# Design review: a nanobody against a type 1 pili tip component

Target, a type 1 pili tip component from Gammaproteobacteria: MKISELVSQWQSSAGEPRTDQSYAVQLPIYDAAKIEALAEMFPGLTRERIITDLLACALDELASSFSYQPGEEVAGYDDLGDPMYADTGLTPRFQELTKGYANKLKSGD

Starting nanobody, numbered sequentially along the chain: QLQLVESGGGLVQAGGSMRLSCAASRNINNYYLGWHRQAPGKQRELVAKIMGYRTIYADSVKGRFTISRDNTKNTVYLQMNSLKVEDTAVYYCAAFHPYEGVRYWGQGTQVTVSS

Predicted starting complex, target first:
């Protein structure tokens, strides 16, 4: 990892808000063992930071994996002037729900 | 920052077949994917596009070319059959993110069809 990548990571995560809500989980043994191994290999990282960094990456990858499914109606045009269609897949609902819950969590609902 | 890498280009005789591949650096499930080509002295033109399950082809390649995707391998393919000298061009893989409005291009692969 280049030093510029590390500094950029620190800058992007500085001041990132966290929920008051905790999520208690019992991990499969080998997942927990990998987290313990990483904490030992990288003693400057807490188990919390390892888990939250991995979870953020996994959720981003999951959201990106939702397939676009074109609807019947033209909803706009792309950068080459070609028609774009409304997405009938999971992404619009996931984005709407994520925004709604983010607002609730920020306000303490 | 999606990276696209084309492969499979080269020299082929007219009437022959060739399959191009485009490997993406991350999953491509929510992208519009496509192939474009640029012959010497001409503008880059759409060859084929796939949007979810819907495909679109240029008239000049309909019935001869087939675009497909394998989301588990983050790969887009162009099967080119019954190749003609007119198909000689640099072929570019493209991915457009409909939510972010950003298009990514590969560096291209040369396809040369000899008579």
């Amino acid at each position: 990892m280049k030093i510029s990548e590390l500094v950029s990571q620190w800058q992007s995560s500085a001041g990132e808000p966290r929920t008051d809500q905790s999520y208690a989980v019992q991990l499969p043994i080998y997942d927990a063992a990998k987290i313990e191994a990483l904490a030992e290999m990288f003693p400057g990282l807490t188990r919390e930071r390892i888990i939250t960094d991995l979870l953020a990456c996994a959720l981003d990858e999951l959201a990106s994996s939702f397939s676009y499914q074109p609807g019947e109606e033209v909803a706009g045009y792309d950068d080459l002037g070609d028609p774009m269609y409304a997405d009938t897949g999971l992404t619009p609902r996931f984005q709407e729900l994520t925004k709604g819950y983010a607002n609730k969590l920020k306000s303490g609902d | 920052q999606l990276q696209l890498v084309e492969s499979g280009g080269g020299l082929v005789q007219a009437g022959g077949s060739m399959r191009l591949s485009c490997a993406a650096s991350r999953n491509i499930n929510n992208y519009y994917l496509g192939w474009h080509r640029q012959a010497p002295g001409k503008q880059r033109e759409l060859v084929a596009k796939i949007m979810g399950y819907r495909t679109i082809y240029a008239d000049s390649v309909k019935g001869r070319f087939t675009i497909s995707r394998d989301n588990t391998k983050n790969t887009v393919y162009l099967q080119m059959n019954s190749l003609k000298v007119e198909d000689t061009a640099v072929y570019y893989c493209a991915a457009f993110h409909p939510y972010e409005g950003v298009r990514y291009w590969g560096q291209g692969t040369q396809v040369t069809v000899s008579s």

All structures and outcomes here were computed predictions, and none was tested experimentally.

## 1. F to V at position 96

The first design changed F to V at position 96 in the binder's CDR3, where the ring had packed against target D78, D79 and M84. Predicted binding went down, so the starting nanobody remained the reference, the best design so far. No reliable pose emerged. Valine was probably too short to cover the same surface.

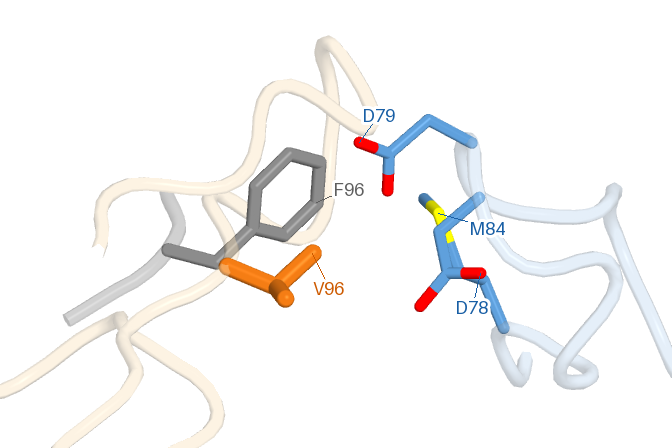
F to V at position 96, with the old side chain gray, the new one orange, and target D78, D79 and M84 blue. Only one of the repeated predictions is pictured each time, with dashes for its possible hydrogen bonds; a bond that most other predictions lack is treated as absent in the text.

## 2. P to V at position 98

Binder P98 in CDR3, which only grazed target Y68 and M84, became V. The prediction was for improved binding, and this design became the reference.

V98 packed against target Y68. Elsewhere, binder N27 gained a hydrogen bond to target S64, and binder N30 bonded to the backbone of target F66 and Y68, while binder Y53 lost its bond to the target's P70 backbone. Better hydrophobic contact, or release of proline's backbone constraint, may have helped the loops settle.

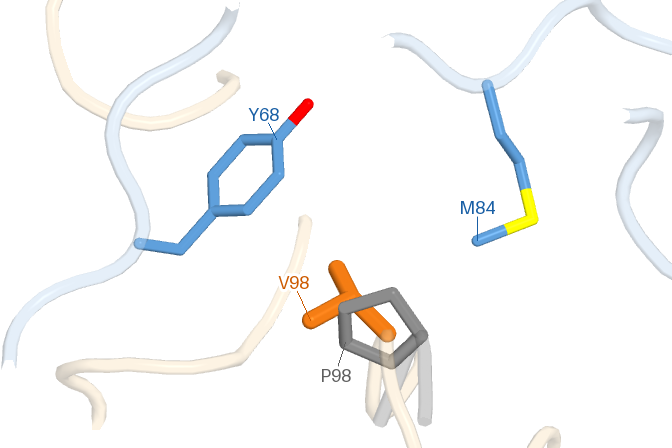
P to V at position 98, beside target Y68 and M84.

## 3. Y to T at position 99

Binder Y99 in CDR3 was changed to T. It had hydrogen-bonded to target D87 and rested against T91 and Q95. The change seemed to hurt predicted binding badly, and the complex could not be placed with confidence. Threonine kept a hydroxyl but probably lacked the reach and packing surface of the ring.

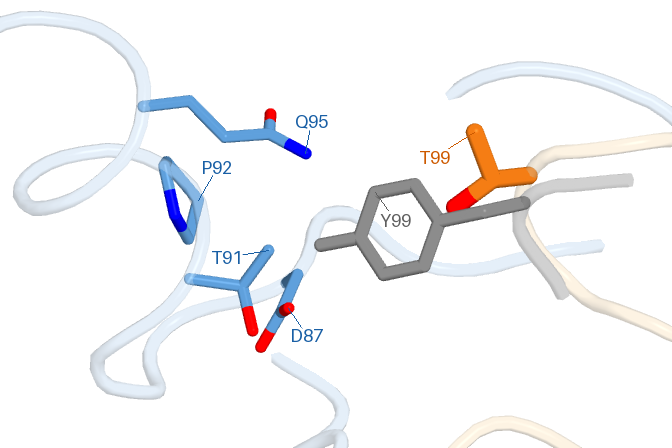
Y to T at position 99, with target D87, T91, P92 and Q95.

## 4. V to D at position 98

This design put D in place of binder V98, which lay against target Y68. Relative to the reference, the modelled interaction became far weaker, with no dependable pose. A carboxylate beside an aromatic ring, on an already acidic target surface, was probably costly to bury.

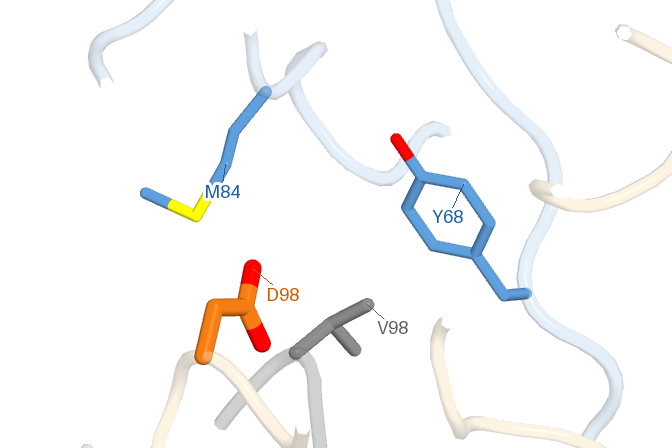
V to D at position 98, near target Y68 and M84.

## 5. R to H at position 103

Binder R103 in CDR3, which formed salt bridges with target D78 and D79 and packed against D79 and L80, became H. This binder was predicted to be much looser than the reference, and its placement was uncertain. Histidine, shorter and mostly neutral, was likely a poor partner for the aspartates.

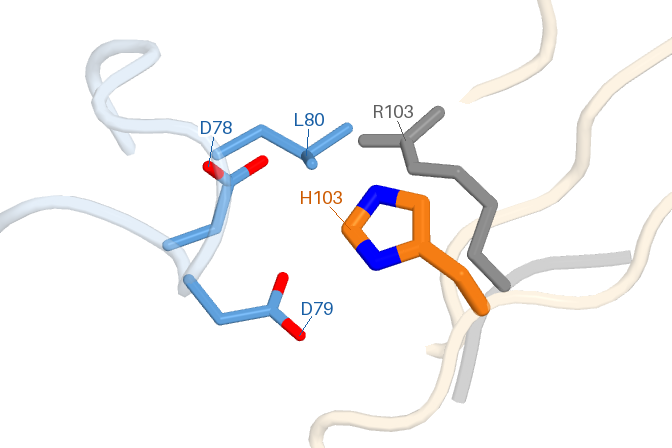
R to H at position 103, with target D78, D79 and L80.

## 6. R to V at position 54

In CDR2, binder R54 was changed to V. The arginine had lain against target P70 and hydrogen-bonded to the backbone of P70 and G71. Computed binding fell sharply from the reference. V54 kept the P70 packing without the hydrogen bonds. Their loss may have mattered in this background, although the side chain also became much smaller.

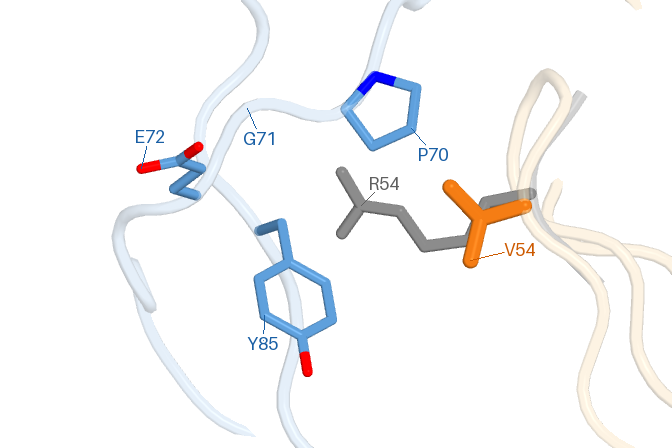
R to V at position 54, with target P70, G71, E72 and Y85.

## 7. R to Y at position 54

The same binder R54, with its hold on target P70 and G71, next became Y. The prediction called binding greatly weakened against the reference.

Y54 packed against target P70 and Y85 and bonded to the G71 backbone, while binder Y53 regained its bond to the target's P70 backbone. These plausible contacts did not explain the drop.

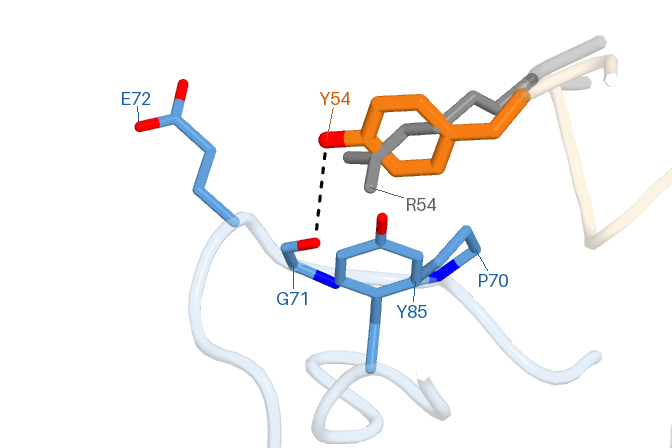
R to Y at position 54, beside target P70, G71, E72 and Y85.

## 8. F to Y at position 96

Changing F to Y at position 96 added a hydroxyl to the binder ring that lay on target D78, D79 and M84. It seemed to do little to predicted binding and was not kept. Y96 had the same partners, and binder R54 picked up contact with target Y85. Together with the valine result, this suggested that the ring was what mattered.

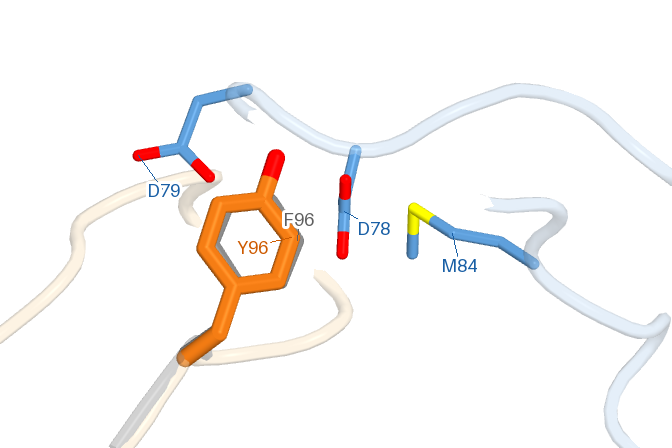
F to Y at position 96, with target D78, D79 and M84.

## 9. Y to R at position 99

Binder Y99, bonded to target D87 and packed against T91 and Q95, was replaced with R. Relative to the reference, the predicted interaction was far weaker, and no trustworthy pose was found. Arginine can pair with aspartate, but a positive charge apparently could not substitute for tyrosine's shape.

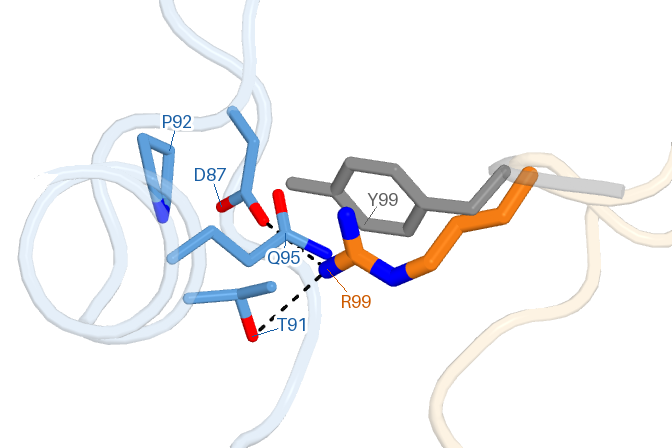
Y to R at position 99, near target D87, T91, P92 and Q95.

## 10. Y to F at position 99

Changing Y to F at position 99 removed the binder's hydroxyl near target D87 and kept the ring that had met T91 and Q95. The resulting binder was computed to be far looser than the reference, with no well-defined pose. Since only the hydroxyl differed, the hydrogen bond to target D87 was probably central to this position.

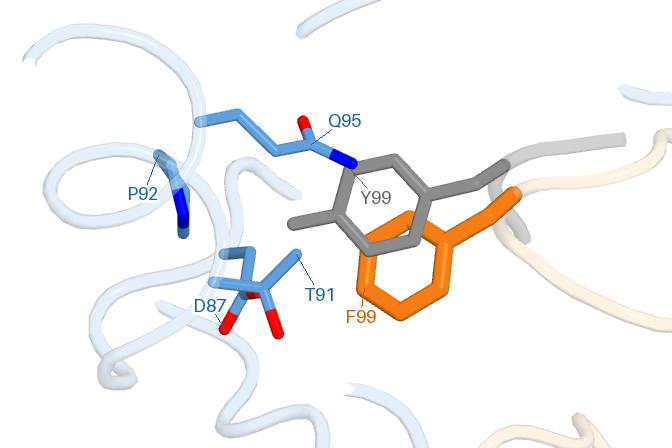
Y to F at position 99, beside target D87, T91, P92 and Q95.

## 11. N to S at position 29

Binder N29 in CDR1 became S. It had touched target S67 and shared a backbone-to-backbone hydrogen bond with Y68. Predicted binding went down, and the reference stood.

S29 preserved those contacts, but binder N27 lost its hydrogen bond to target S64. That hinted at a small loop shift without establishing the cause of the decline.

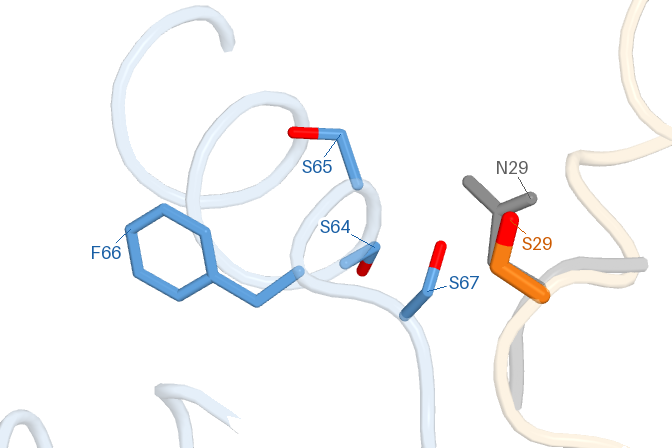
N to S at position 29, with target S64, S65, F66 and S67.

## 12. G to D at position 52

Binder G52 in CDR2, in only glancing contact with target Y68 and P70, was changed to D. The prediction was for much weaker binding than the reference, without a credible pose. There may have been no room for a charged side chain, or the loop may have needed glycine's flexibility.

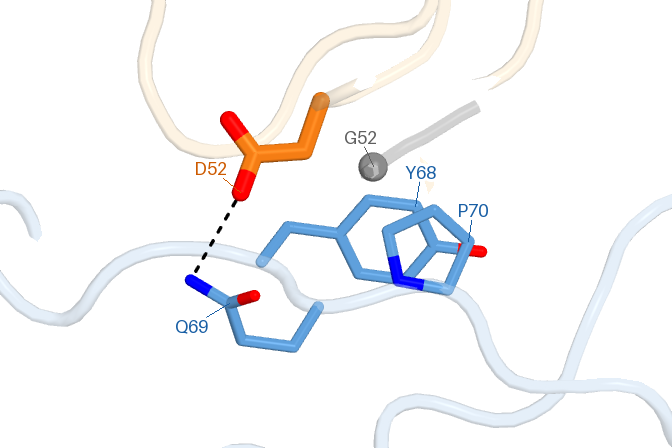
G to D at position 52, near target Y68, Q69 and P70.

## 13. R to E at position 103

This design reversed the charge of binder R103, the partner of target D78, D79 and L80, by changing it to E. That appeared to hurt modelled binding severely, leaving the pose unresolved. Glutamate would be expected to replace the salt bridges with repulsion.

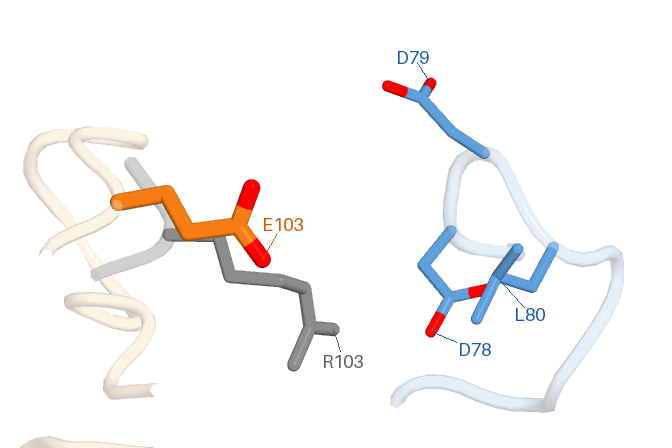
R to E at position 103, beside target D78, D79 and L80.

## 14. V to L at position 98

Binder V98, resting on target Y68, was enlarged to L. Compared with the reference, the computed interaction was far weaker, and no reliable complex emerged. Hydrophobicity alone was evidently insufficient. Taken with the proline and aspartate results, this pointed to a site suited to a compact, nonpolar, beta-branched residue.

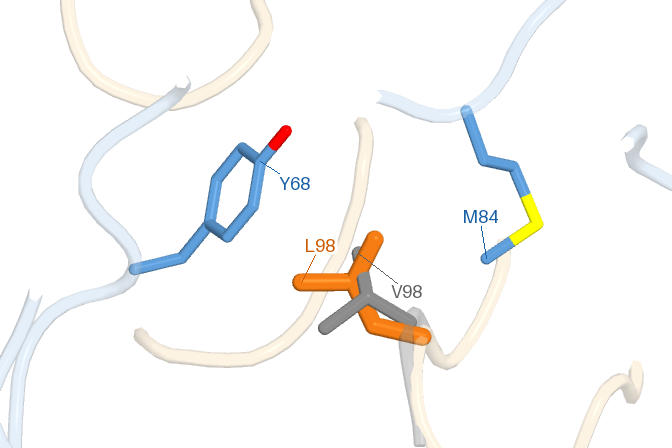
V to L at position 98, with target Y68 and M84.

## 15. Y to N at position 32

Binder Y32 in CDR1 became N. The tyrosine had packed against target Y68 and M84 and hydrogen-bonded to Y68 and the Y85 backbone. This binder was predicted to be tighter and became the reference, carrying N32 with V98.

N32 only brushed target Y68, so the contacts did not account for the gain. Removing a bulky ring may have relieved crowding.

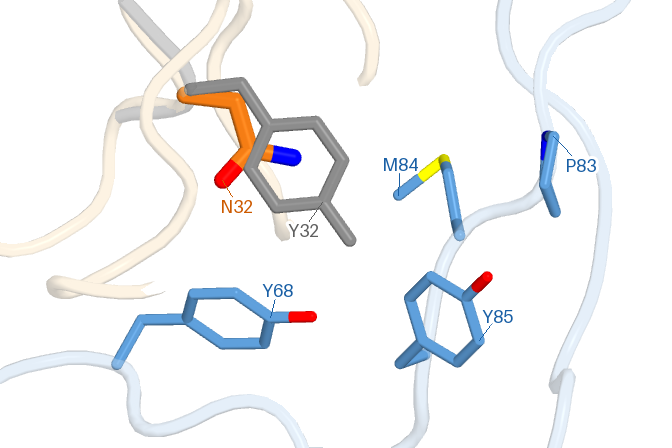
Y to N at position 32, with target Y68, P83, M84 and Y85.

## 16. N to Q at position 30

Binder N30 in CDR1, which hydrogen-bonded to the backbone of target S64, F66 and Y68, was lengthened to Q. Predicted binding went up, and the change joined the reference.

Q30 bonded to the backbone of target A63 and F66, packed against S64 and made a hydrogen bond to T91. Binder N29 lost a bond to the target's S64 backbone. The extra methylene probably let the amide bridge the target's helical segments around A63 and T91.

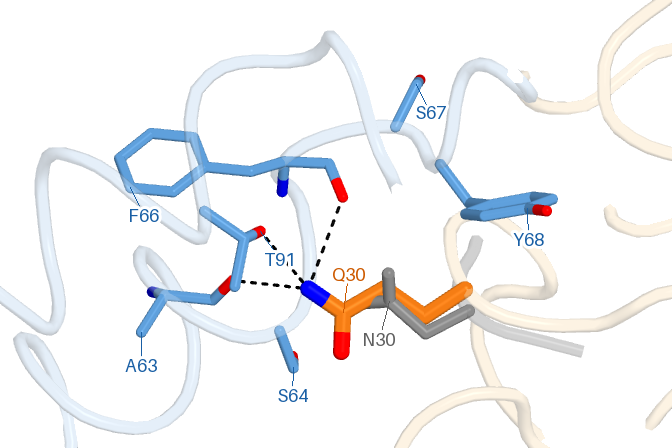
N to Q at position 30, among target A63, S64, F66, S67, Y68 and T91.

## 17. R to K at position 103

Binder R103, salt-bridged to target D78 and D79 and in contact with L80, was changed to K. The prediction called binding weakened relative to the reference, so arginine stayed.

K103 retained only the bridge to target D79, while binder K49 gained one to target D78. Binder M51 lost its packing against target Y85, binder F96 its packing against target D79, and binder R54 its bond to the target's P70 backbone. Charge seemed to supply part of what was needed, with arginine's broad guanidinium group likely seating the binder better.

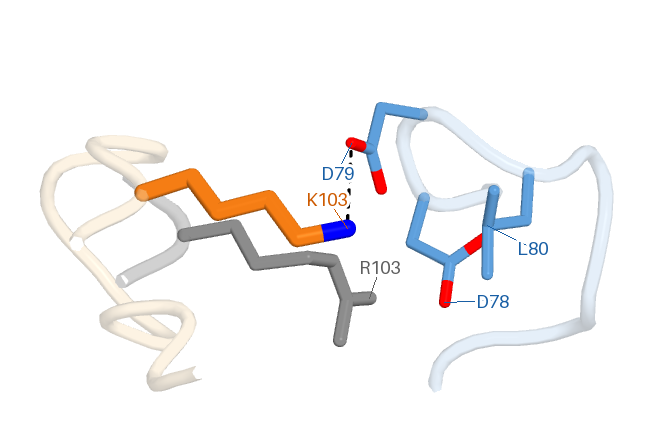
R to K at position 103, near target D78, D79 and L80.

## 18. R to I at position 54

Binder R54, still packed against target P70 and bonded to the P70 and G71 backbone, became I. The change seemed to make little difference to predicted binding and was not carried forward.

I54 kept only the packing against target P70, just as valine had in design 6, so the hydrogen bonds were apparently not always required. Isoleucine's extra bulk or the newer N32 and Q30 background could have compensated; these designs did not separate the possibilities.

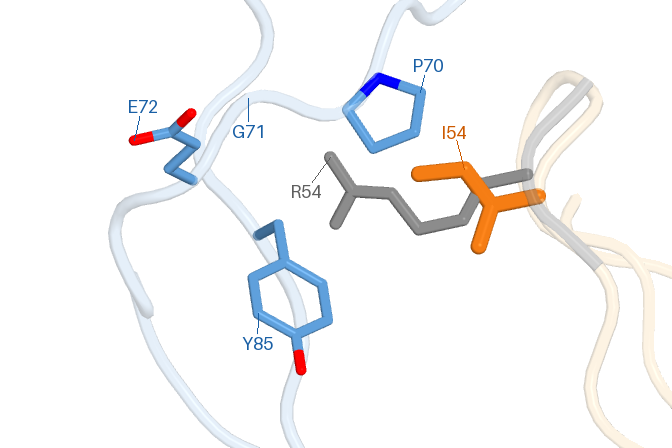
R to I at position 54, with target P70, G71, E72 and Y85.

## 19. N to S at position 29

N to S at position 29 was repeated on the updated reference. Binder N29 now packed against target S65, bonded to its backbone and shared a backbone hydrogen bond with Y68. The predicted interaction was neither clearly stronger nor weaker, and N29 was retained.

S29 kept the packing against target S65 and the bond to Y68, but not the bond to S65. Binder N27 again lost its bond to target S64, so that loss alone could not explain the decline in design 11.

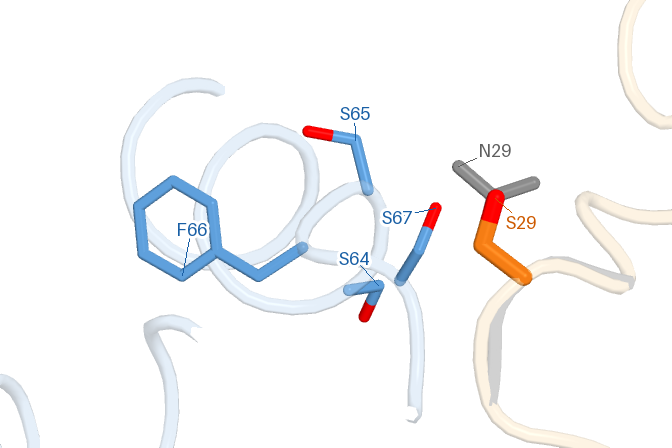
N to S at position 29, beside target S64, S65, F66 and S67.

## The best design and what the target wants

Design 16 was the best overall, combining P to V at position 98, Y to N at position 32 and N to Q at position 30. It was predicted to bind far better than the starting nanobody, with a confidently modelled interface.

Final sequence: QLQLVESGGGLVQAGGSMRLSCAASRNINQYNLGWHRQAPGKQRELVAKIMGYRTIYADSVKGRFTISRDNTKNTVYLQMNSLKVEDTAVYYCAAFHVYEGVRYWGQGTQVTVSS

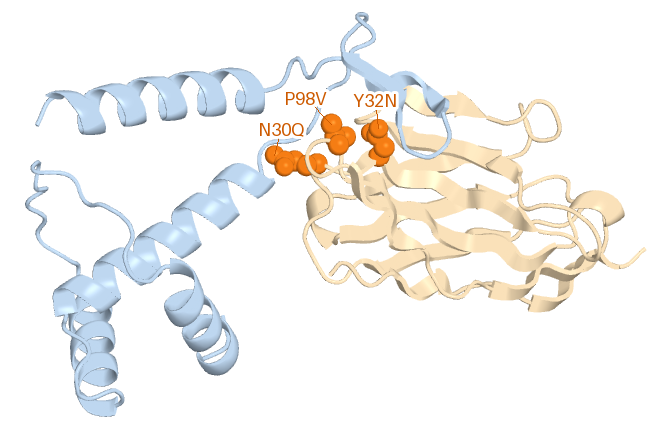
The whole final complex, with the target pale blue, the binder pale orange and the side chains that differ from the start as orange spheres.

The predictions favored a closely fitted CDR3 on the binder. That meant an aromatic ring at 96 over target D78, D79 and M84, and a compact valine at 98 against target Y68 and M84. It also meant tyrosine at 99, with its hydroxyl available to target D87, and arginine at 103 facing target D78 and D79.

In CDR1, they favored the longer amide of Q30 and the smaller N32, while tolerance for serine at 29 depended on the background. In CDR2, they favored G52 over aspartate, and R54 against target P70, with isoleucine comparable in the final background. Binder K49 paired with target D82, binder M51 lay on target Y85 and binder N27 bonded to target S64, but these positions were never varied.

The predictions argued against acidic residues at binder positions 52, 98 and 103, valine at 96, and valine or tyrosine at 54 in the background tested. They also disfavored several changes that looked conservative: V to L at position 98, Y to F at position 99 and R to K at position 103.